Engineer: What chemical problem does this site pose? The target is a ubiquitin-like domain-containing protein from an unclassified Candidatus Micrarchaeota, and the binder is an antibody Fv.

Target sequence: MSEFNIKVTQTTSGKEIILAVEGDYSVSSVLEVLAENLHLKDRFVLATKENKILNPDMTLEEAEIKENQELLLIPDPTGG

Starting design, heavy and light variable domains: VH: EVKLVESGGDLVKPGGSLKLSCAASGFTIDEYTMSWVRQTPDKRLEWVATISYGEGDTYYPDSVKGRFTISRDNAKNTLYLQIDSLKSEDTAIYFCARDSLYSVMAYWGQGTSVTVSS VL: DIVMTQSPATLSVTPGDRVSLSCRASQTIHRDLHWYQQKSHESPRLLIKFASRLASGIPSRFSGSGSGSDFTLSINSVEPEDVGVYYCQNERYSSSTFGGGTKLEIK

Predicted starting complex, target first:
Amino acid sequence: MSEFNIKVTQTTSGKEIILAVEGDYSVSSVLEVLAENLHLKDRFVLATKENKILNPDMTLEEAEIKENQELLLIPDPTGG
Amino acid sequence: EVKLVESGGDLVKPGGSLKLSCAASGFTIDEYTMSWVRQTPDKRLEWVATISYGEGDTYYPDSVKGRFTISRDNAKNTLYLQIDSLKSEDTAIYFCARDSLYSVMAYWGQGTSVTVSS
Amino acid sequence: DIVMTQSPATLSVTPGDRVSLSCRASQTIHRDLHWYQQKSHESPRLLIKFASRLASGIPSRFSGSGSGSDFTLSINSVEPEDVGVYYCQNERYSSSTFGGGTKLEIK
């Protein structure tokens, strides 16, 4: 898998982060990196700009995430 | 600080039942997926039960399904494992573990020992 | 069901050696592979998450690599306190599978 960039916007702060990822990264692994880099203390999910929440067990390729795709990091609606 | 403390392990006879407890501190138990993992005398690790955060869906491997029941008491912040119809192969150290927010067992208790012997 | 196979079963080394422990999955698990260390009379401790990310508080002599079905845990210079058993694990919300372990011991 070749490396590509995605842009993630944390909706609670407006902060934007550009991540280098590969298509075989799981959504869970991306969330873990974001949680550490942003020092997250609450549960978050990744979603498309259309607010489609990504399944944590899918890879980015399986979720059809493309180079320079913009994603949202939003509070997990099930965890509060 | 996240802390998990198991208790309730005992020496029991085949066919008996046992309820294990895992007291959690430093977090609210229903906000995380929680699991039980056992270590048999040959040192192999075997996952035996999971309860998901929030709605509390439960999952078990086929080897224990129907005999093991995972549950939690949110008021006591405690995870449980009910083991029915005990068999000699259930002899193990039982650990509770909290998944991270993203499917990693980052926190483990010290374990409680169950011995099934005639 | 995914089977996780670890090799070797036992690895005897001298302090300072560079060592590598192997874990193979029976089908692709992409990068969803975690490594744990268990010292005598202790519970497992998370070392590496998602194949290559070092867990908090773990010394930098540990590293992980691989993706798909073949994974490696490396200890670049073994210390006496690294004695113990090392387990790989694939975890999903609905199931989890551990390898059989590799025992690391000092000659």

Analyst: It is a mixed surface. A helix offers the acids Glu32 and Glu36 beside the nonpolar Leu31, Val33 and Ala35. The loops around it add more acids, among them Asp24 and Asp57, and a basic residue, Arg43. A binder has to cover the nonpolar patches while giving the charged and polar groups suitable partners. In the starting model, heavy Tyr53 and Leu101 lie against target Arg43, heavy Tyr102 and light Phe50 cover parts of the helix, and light Lys49 and Arg53 pair with its acids. Structures and mutation effects alike are computed by a prediction model, not measured, so real binding remains unknown. Residues are numbered sequentially along each chain.

Engineer: Tell me what heavy Tyr102→Leu, in CDR-H3, does to affinity for the target.

Analyst: Lowers it sharply, by prediction, so the starting design remains the running best. Heavy Tyr102 packs against target Leu31, Glu32 and Ala35. With Leu, the model no longer places the binder reliably, so there are no new contacts to interpret. A likely factor is the lost aromatic ring, since Leu is nonpolar too but smaller.

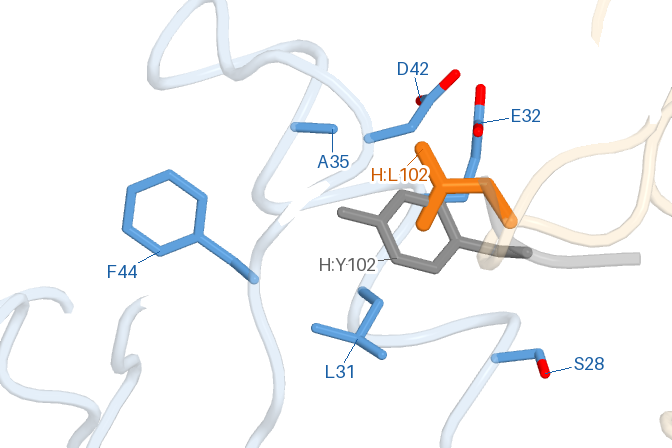
Close-up of heavy Tyr102→Leu, with the old side chain gray, the new one orange and target Ser28, Leu31, Glu32, Ala35, Asp42 and Phe44 blue. Each close-up shows one of several predicted models, with close polar atoms joined by dashes; a bond that most other predictions lack is treated as absent in the text.

Engineer: Could heavy Tyr53→Glu, in CDR-H2, boost the avidity of the binder for the target?

Analyst: No, predicted binding drops by a wide margin, and the running best is unchanged. Heavy Tyr53 packs on target Arg43. An acid there might be expected to pair with that arginine, but the variant gets no dependable placement. The contacts don't explain why; loss of the aromatic ring may contribute.

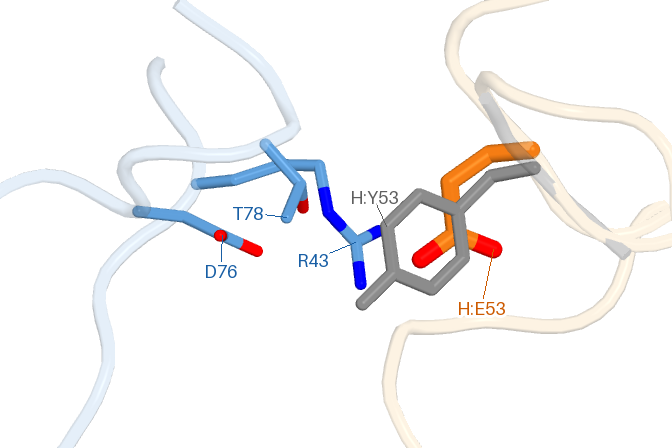
Close-up of heavy Tyr53→Glu, the variant laid onto the earlier design's pose, with target Arg43, Asp76 and Thr78.

Engineer: What verdict would you give light Tyr93→Ser, in CDR-L3, for binding the target?

Analyst: Favourable; predicted binding goes up, and this variant becomes the running best. Light Tyr93 makes only marginal contact with target Asp57. Ser93 hydrogen-bonds to that aspartate through both its backbone and its side chain. The probable gain is a small polar group facing an acid, where the larger tyrosine finds little to hold.

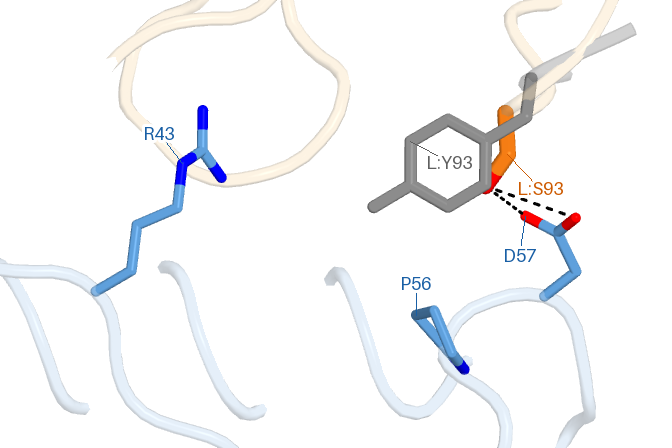
Close-up of light Tyr93→Ser with target Arg43, Pro56 and Asp57.

Engineer: Claim: the light Phe50→Gln variant, changed in CDR-L2, and the running best bind the target about equally. True or false?

Analyst: False; the variant is predicted to bind worse, and the running best stays. Light Phe50 spreads over target Ser28, Ser29 and Glu32, whereas Gln50 keeps only Ser29. Light Lys49 also loses its packing on Glu32, although heavy Leu101 gains contact with target Leu40. Replacing a broad aromatic ring with a polar chain probably costs coverage of the helix.

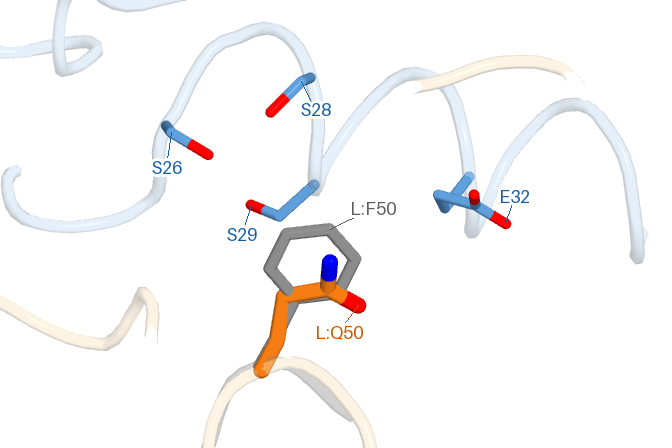
Close-up of light Phe50→Gln with target Ser26, Ser28, Ser29 and Glu32.

Engineer: Tell me what light Phe50→Val does to affinity for the target.

Analyst: Lowers it, by prediction, and the running best is kept. Val50 is nonpolar, yet it too retains only target Ser29 of the three residues Phe50 covers. Elsewhere, light Asp32 gains a hydrogen bond to Ser29, while light Ser93 loses its backbone bond to Asp57 and heavy Tyr53 its packing on Asp76. Since Val and Gln both fall short, the size of the ring seems to matter here, not just its greasiness.

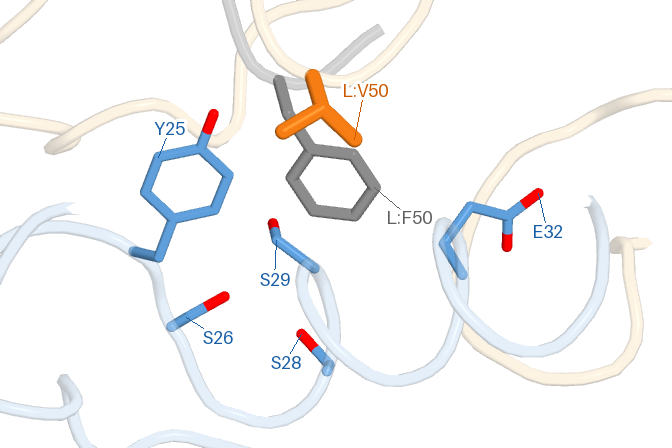
Close-up of light Phe50→Val with target Tyr25, Ser26, Ser28, Ser29 and Glu32.

Engineer: Could heavy Tyr53→Val boost the avidity of the binder for the target?

Analyst: No, predicted binding goes down, so the running best holds. In the current model, heavy Tyr53 packs on target Arg43 and Asp76 and hydrogen-bonds to Asp76. Val53 still touches Arg43 and reaches Gly80, but it has no polar group to replace the bond to Asp76. Heavy Glu31 also loses its backbone bond to Arg43. Tyrosine's pairing of ring and hydroxyl is the plausible advantage.

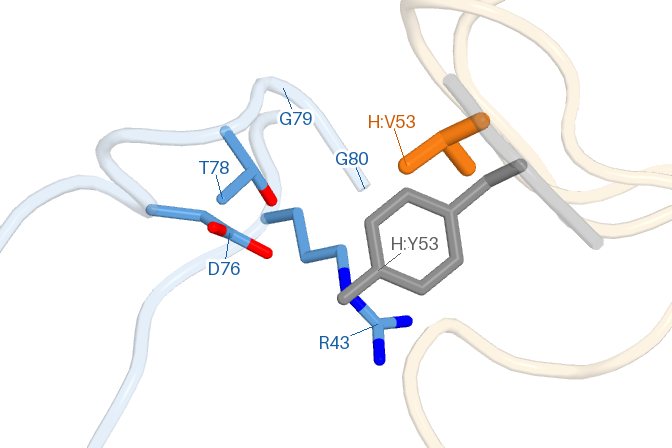
Close-up of heavy Tyr53→Val with target Arg43, Asp76, Thr78, Gly79 and Gly80.

Engineer: What verdict would you give heavy Leu101→Asn, in CDR-H3, for binding the target?

Analyst: Favourable; predicted binding goes up, and Asn101 joins Ser93 in the running best. Heavy Leu101 packs on target Arg43 and bonds to it through its backbone. Asn101 keeps that backbone bond, adds backbone and side-chain bonds to Glu32, and packs on Glu32 and Ala35. Heavy Tyr102 and Ser103 also gain backbone bonds to Glu32. There is a price: light Lys49 loses its salt bridge with Glu32. A polar side chain probably suits these charged neighbours better than leucine.

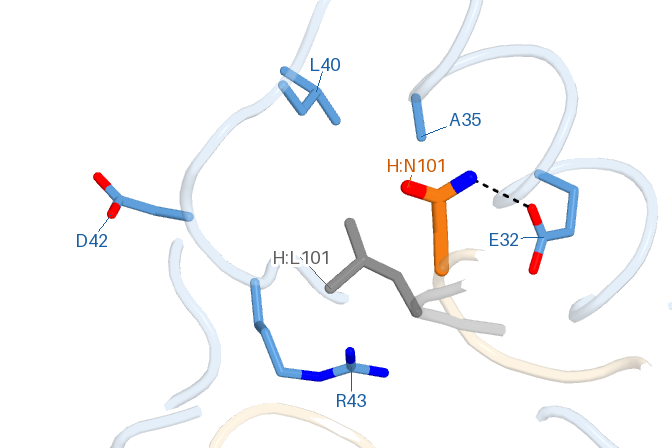
Close-up of heavy Leu101→Asn with target Glu32, Ala35, Leu40, Asp42 and Arg43.

Engineer: Claim: the heavy Tyr53→Leu/light Arg31→Ile/light Arg53→Ser variant and the running best bind the target about equally. True or false?

Analyst: False; the variant is predicted to bind far worse, and the running best stands. Heavy Tyr53 contacts target Arg43, Asp76 and Gly80. Light Arg31, in CDR-L1, forms salt bridges with Glu22 and Asp24, and light Arg53, in CDR-L2, forms one with Glu36. The variant has no trustworthy placement. Removing two positive charges from an acidic site may hurt, but the three mutations can't be separated here.

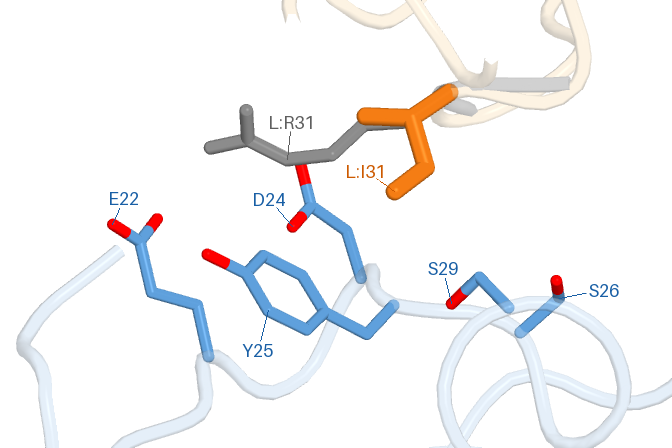
Close-up of light Arg31→Ile, the variant laid onto the earlier design's pose, with target Glu22, Asp24, Tyr25, Ser26 and Ser29.

Engineer: Tell me what light Arg53→Leu does to affinity for the target.

Analyst: Lowers it, by prediction, leaving the running best in place. Light Arg53 bonds to the backbone of target Ser29, packs on Val33 and pairs with Glu36. Leu53 keeps only a faint contact with Val33. In this background, the uncharged side chain probably recovers too little packing to pay for the lost polar contacts.

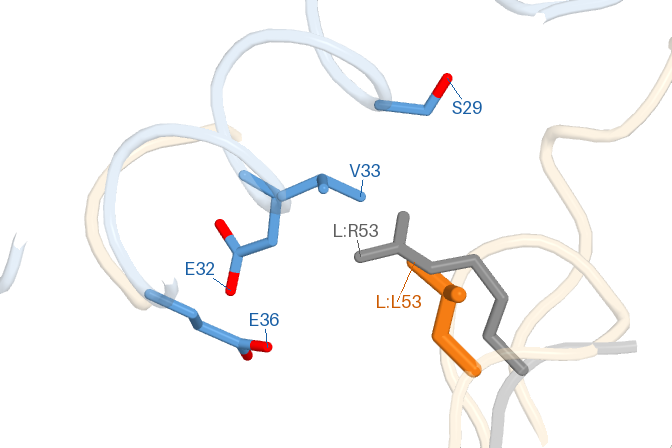
Close-up of light Arg53→Leu with target Ser29, Glu32, Val33 and Glu36.

Engineer: Could heavy Tyr53→Arg/heavy Ser103→Val/light Arg53→Thr boost the avidity of the binder for the target?

Analyst: No, predicted binding falls severely, and the running best carries on. Heavy Arg53 gains a salt bridge with target Asp76 but sits close to Arg43, a like charge. Heavy Val103 packs on Ser28 in place of Ser103's backbone bond to Glu32, and light Thr53 loses the pairing with Glu36. Heavy Asn101 also gives up its contacts with Glu32. Repulsion at Arg43 may contribute, though no single mutation can be blamed.

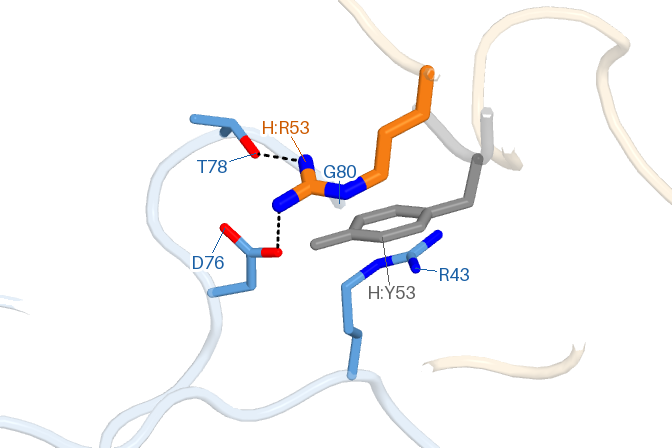
Close-up of heavy Tyr53→Arg with target Arg43, Asp76, Thr78 and Gly80.

Engineer: What verdict would you give light Asp32→Phe, in CDR-L1, for binding the target?

Analyst: Unfavourable; predicted binding goes down steeply, and the running best is retained. Light Asp32 hydrogen-bonds to target Ser26. Phe32 can't replace that bond with its side chain and is much bulkier, which may explain why the model finds no reliable placement.

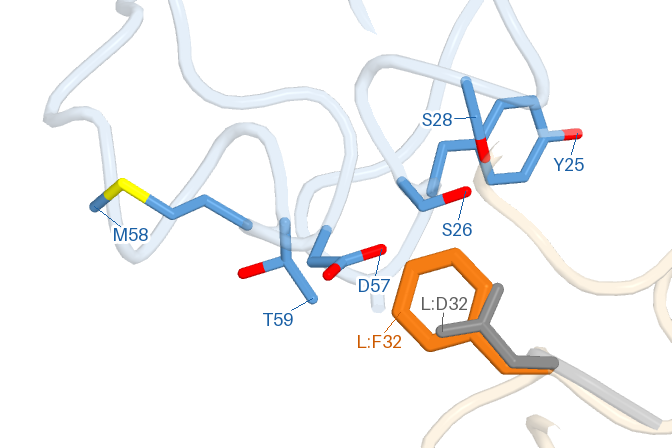
Close-up of light Asp32→Phe, the variant laid onto the earlier design's pose, with target Tyr25, Ser26, Ser28, Asp57, Met58 and Thr59.

Engineer: Claim: the light His30→Gly/light Arg31→Ile/light Arg53→Leu variant and the running best bind the target about equally. True or false?

Analyst: False; the variant is predicted to bind better, and all three mutations enter the running best. The binder shifts on the target. His30's contacts with Thr59 and Glu62 give way to a backbone bond from Gly30 to Asp24. Arg31's salt bridges with Glu22 and Asp24 are replaced by Ile31 packing on Tyr25 and Ser29. Leu53 now packs on Val33 and Glu36, and heavy Asn101 bonds to the backbone of Lys41 instead of to Glu32. Better nonpolar packing in the shifted pose may outweigh the lost charge pairs. Leu53 alone lowers predicted binding in the earlier background, so the gain belongs to the combination.

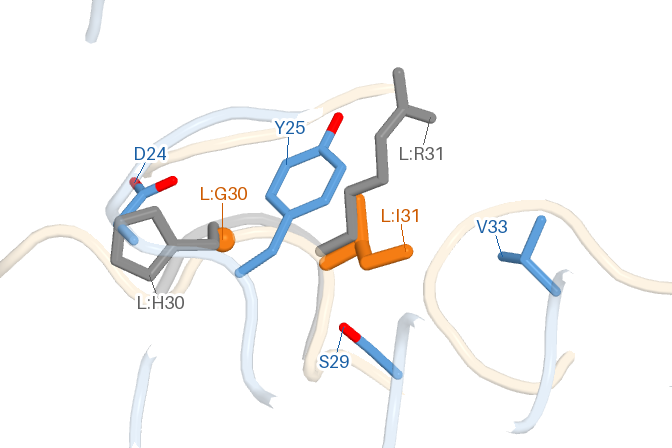
Close-up of light Arg31→Ile and His30→Gly, the old binder laid onto the new pose, with target Asp24, Tyr25, Ser29 and Val33.

Engineer: Tell me what light Gly30→His does to affinity for the target.

Analyst: Lowers it sharply, by prediction, so Gly30 stays in the running best. His30 packs on target Asp24 and Thr59, but the backbone bond to Asp24 disappears. Light Thr28 loses its contacts with Asp24, and heavy Ser103 its backbone bond to Ser28. In this pose, the larger side chain probably crowds the loop.

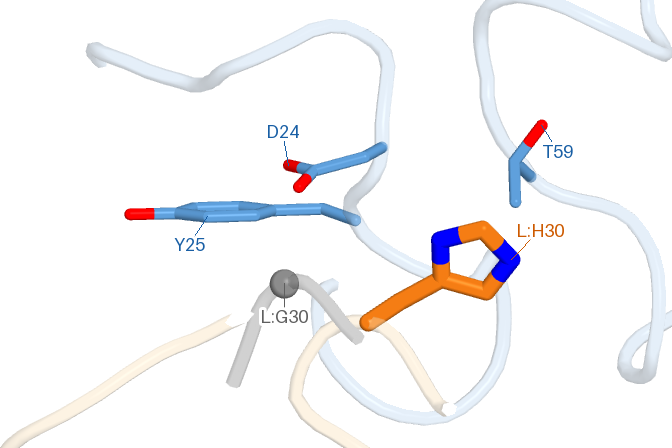
Close-up of light Gly30→His with target Asp24, Tyr25 and Thr59.

Engineer: Could light Thr28→Ser, in CDR-L1, boost the avidity of the binder for the target?

Analyst: No, predicted binding stays about level, and the running best keeps Thr28. Ser28 preserves the hydrogen bond to target Asp24 but loses Thr28's packing there, and Gly30's backbone bond to Asp24 also goes. The shared hydroxyl may explain the tolerance; the contacts don't show why the other losses cost so little.

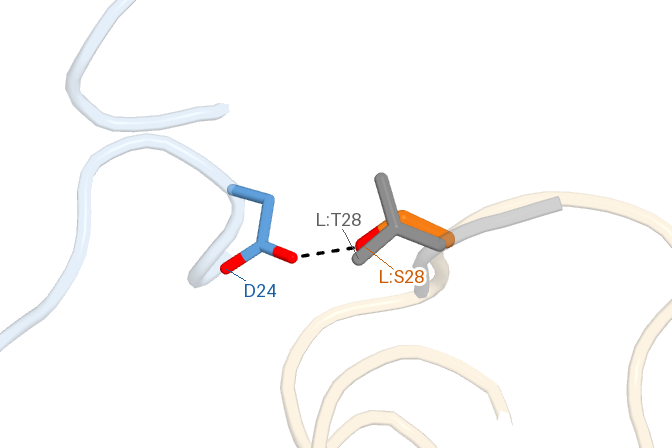
Close-up of light Thr28→Ser with target Asp24.

Engineer: What verdict would you give heavy Asn101→Ile for binding the target?

Analyst: Unfavourable; predicted binding goes down, and Asn101 remains in the running best. Ile101 keeps the backbone bond to target Arg43 and packs on Asp42 and Arg43, but its side chain can't make Asn101's bond to the backbone of Lys41. Heavy Tyr102 gains contacts with Ala35 and Asp42, while heavy Ser103 loses its bond to Ser28 and light Ser94 its bond to Asp57. As with Leu101 earlier, a nonpolar side chain appears less suited to this polar spot.

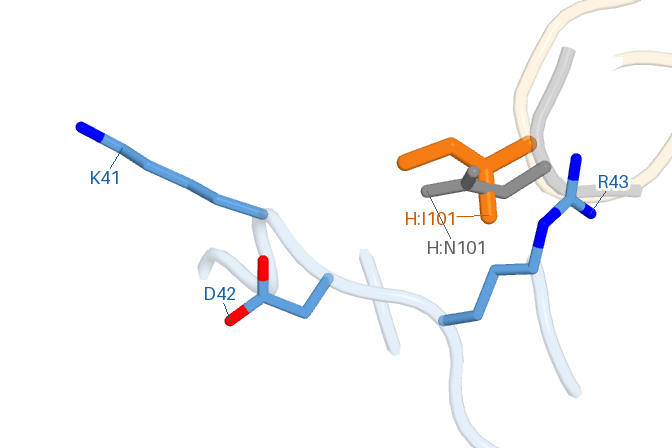
Close-up of heavy Asn101→Ile with target Lys41, Asp42 and Arg43.

Engineer: Claim: the heavy Tyr53→Arg/light Ile31→Leu/light Ser93→Glu variant and the running best bind the target about equally. True or false?

Analyst: False; the variant is predicted to bind far worse, and the running best is unchanged. Heavy Tyr53 has only light contact with target Arg43, Asp76 and Thr78 in this pose. Arg53 pairs with Asp76 and bonds to Thr78, but again crowds Arg43 with a like charge. Light Leu31 keeps Ile31's packing on Tyr25 and Ser29. Light Glu93 loses both of Ser93's bonds to Asp57, plausibly because two acids repel. The combination doesn't show which mutation costs most.

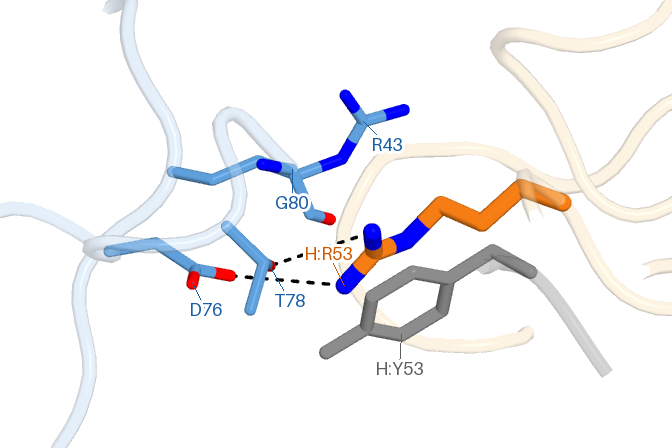
Close-up of heavy Tyr53→Arg with target Arg43, Asp76, Thr78 and Gly80.

Engineer: Which design is best overall, and how does it compare with the start?

Analyst: The best carries heavy Leu101→Asn and light His30→Gly, Arg31→Ile, Arg53→Leu and Tyr93→Ser. It is predicted to bind far better than the starting design.

Final design, heavy and light variable domains: VH: EVKLVESGGDLVKPGGSLKLSCAASGFTIDEYTMSWVRQTPDKRLEWVATISYGEGDTYYPDSVKGRFTISRDNAKNTLYLQIDSLKSEDTAIYFCARDSNYSVMAYWGQGTSVTVSS VL: DIVMTQSPATLSVTPGDRVSLSCRASQTIGIDLHWYQQKSHESPRLLIKFASLLASGIPSRFSGSGSGSDFTLSINSVEPEDVGVYYCQNERSSSSTFGGGTKLEIK

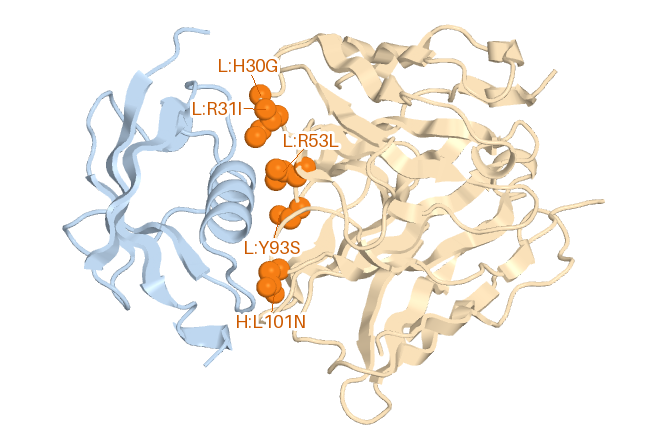
The whole final complex, with the target pale blue, the binder pale orange and the side chains that differ from the start shown as orange spheres.

Engineer: What does this target want from a binder?

Analyst: The predictions favor aromatic side chains at three positions: heavy Tyr102 against target Leu31 and Glu32, light Phe50 against Ser29 and Glu32, and heavy Tyr53 near Arg43 and Asp76. Every replacement tried at these positions lowers predicted binding, though Leu and Arg at heavy 53 are tested only in combinations.

Small or polar groups suit the edges. Heavy 101 favors Asn over Leu or Ile, and light 93 favors Ser facing Asp57; Tyr is weaker there by prediction, and Glu appears only in a losing combination. Light Asp32 is worth keeping for Ser26, and light 28 accepts Thr or Ser beside Asp24.

Light 30, 31 and 53 are best considered together. Gly, Ile and Leu work as a set in the model, with Gly30 clearly preferred over His once the pose has shifted, while Leu53 without its partners is unfavorable. Light Lys49, never varied, pairs with Glu32 and Glu36 in the final model and looks sensible to keep.

The predictions advise against trimming the aromatic residues, putting bulk at light 30 in the final pose, or replacing light Asp32 with a large nonpolar group. Placing a positive charge near Arg43 or a negative one near Asp57 also looks risky, though those charges are tested only alongside other mutations.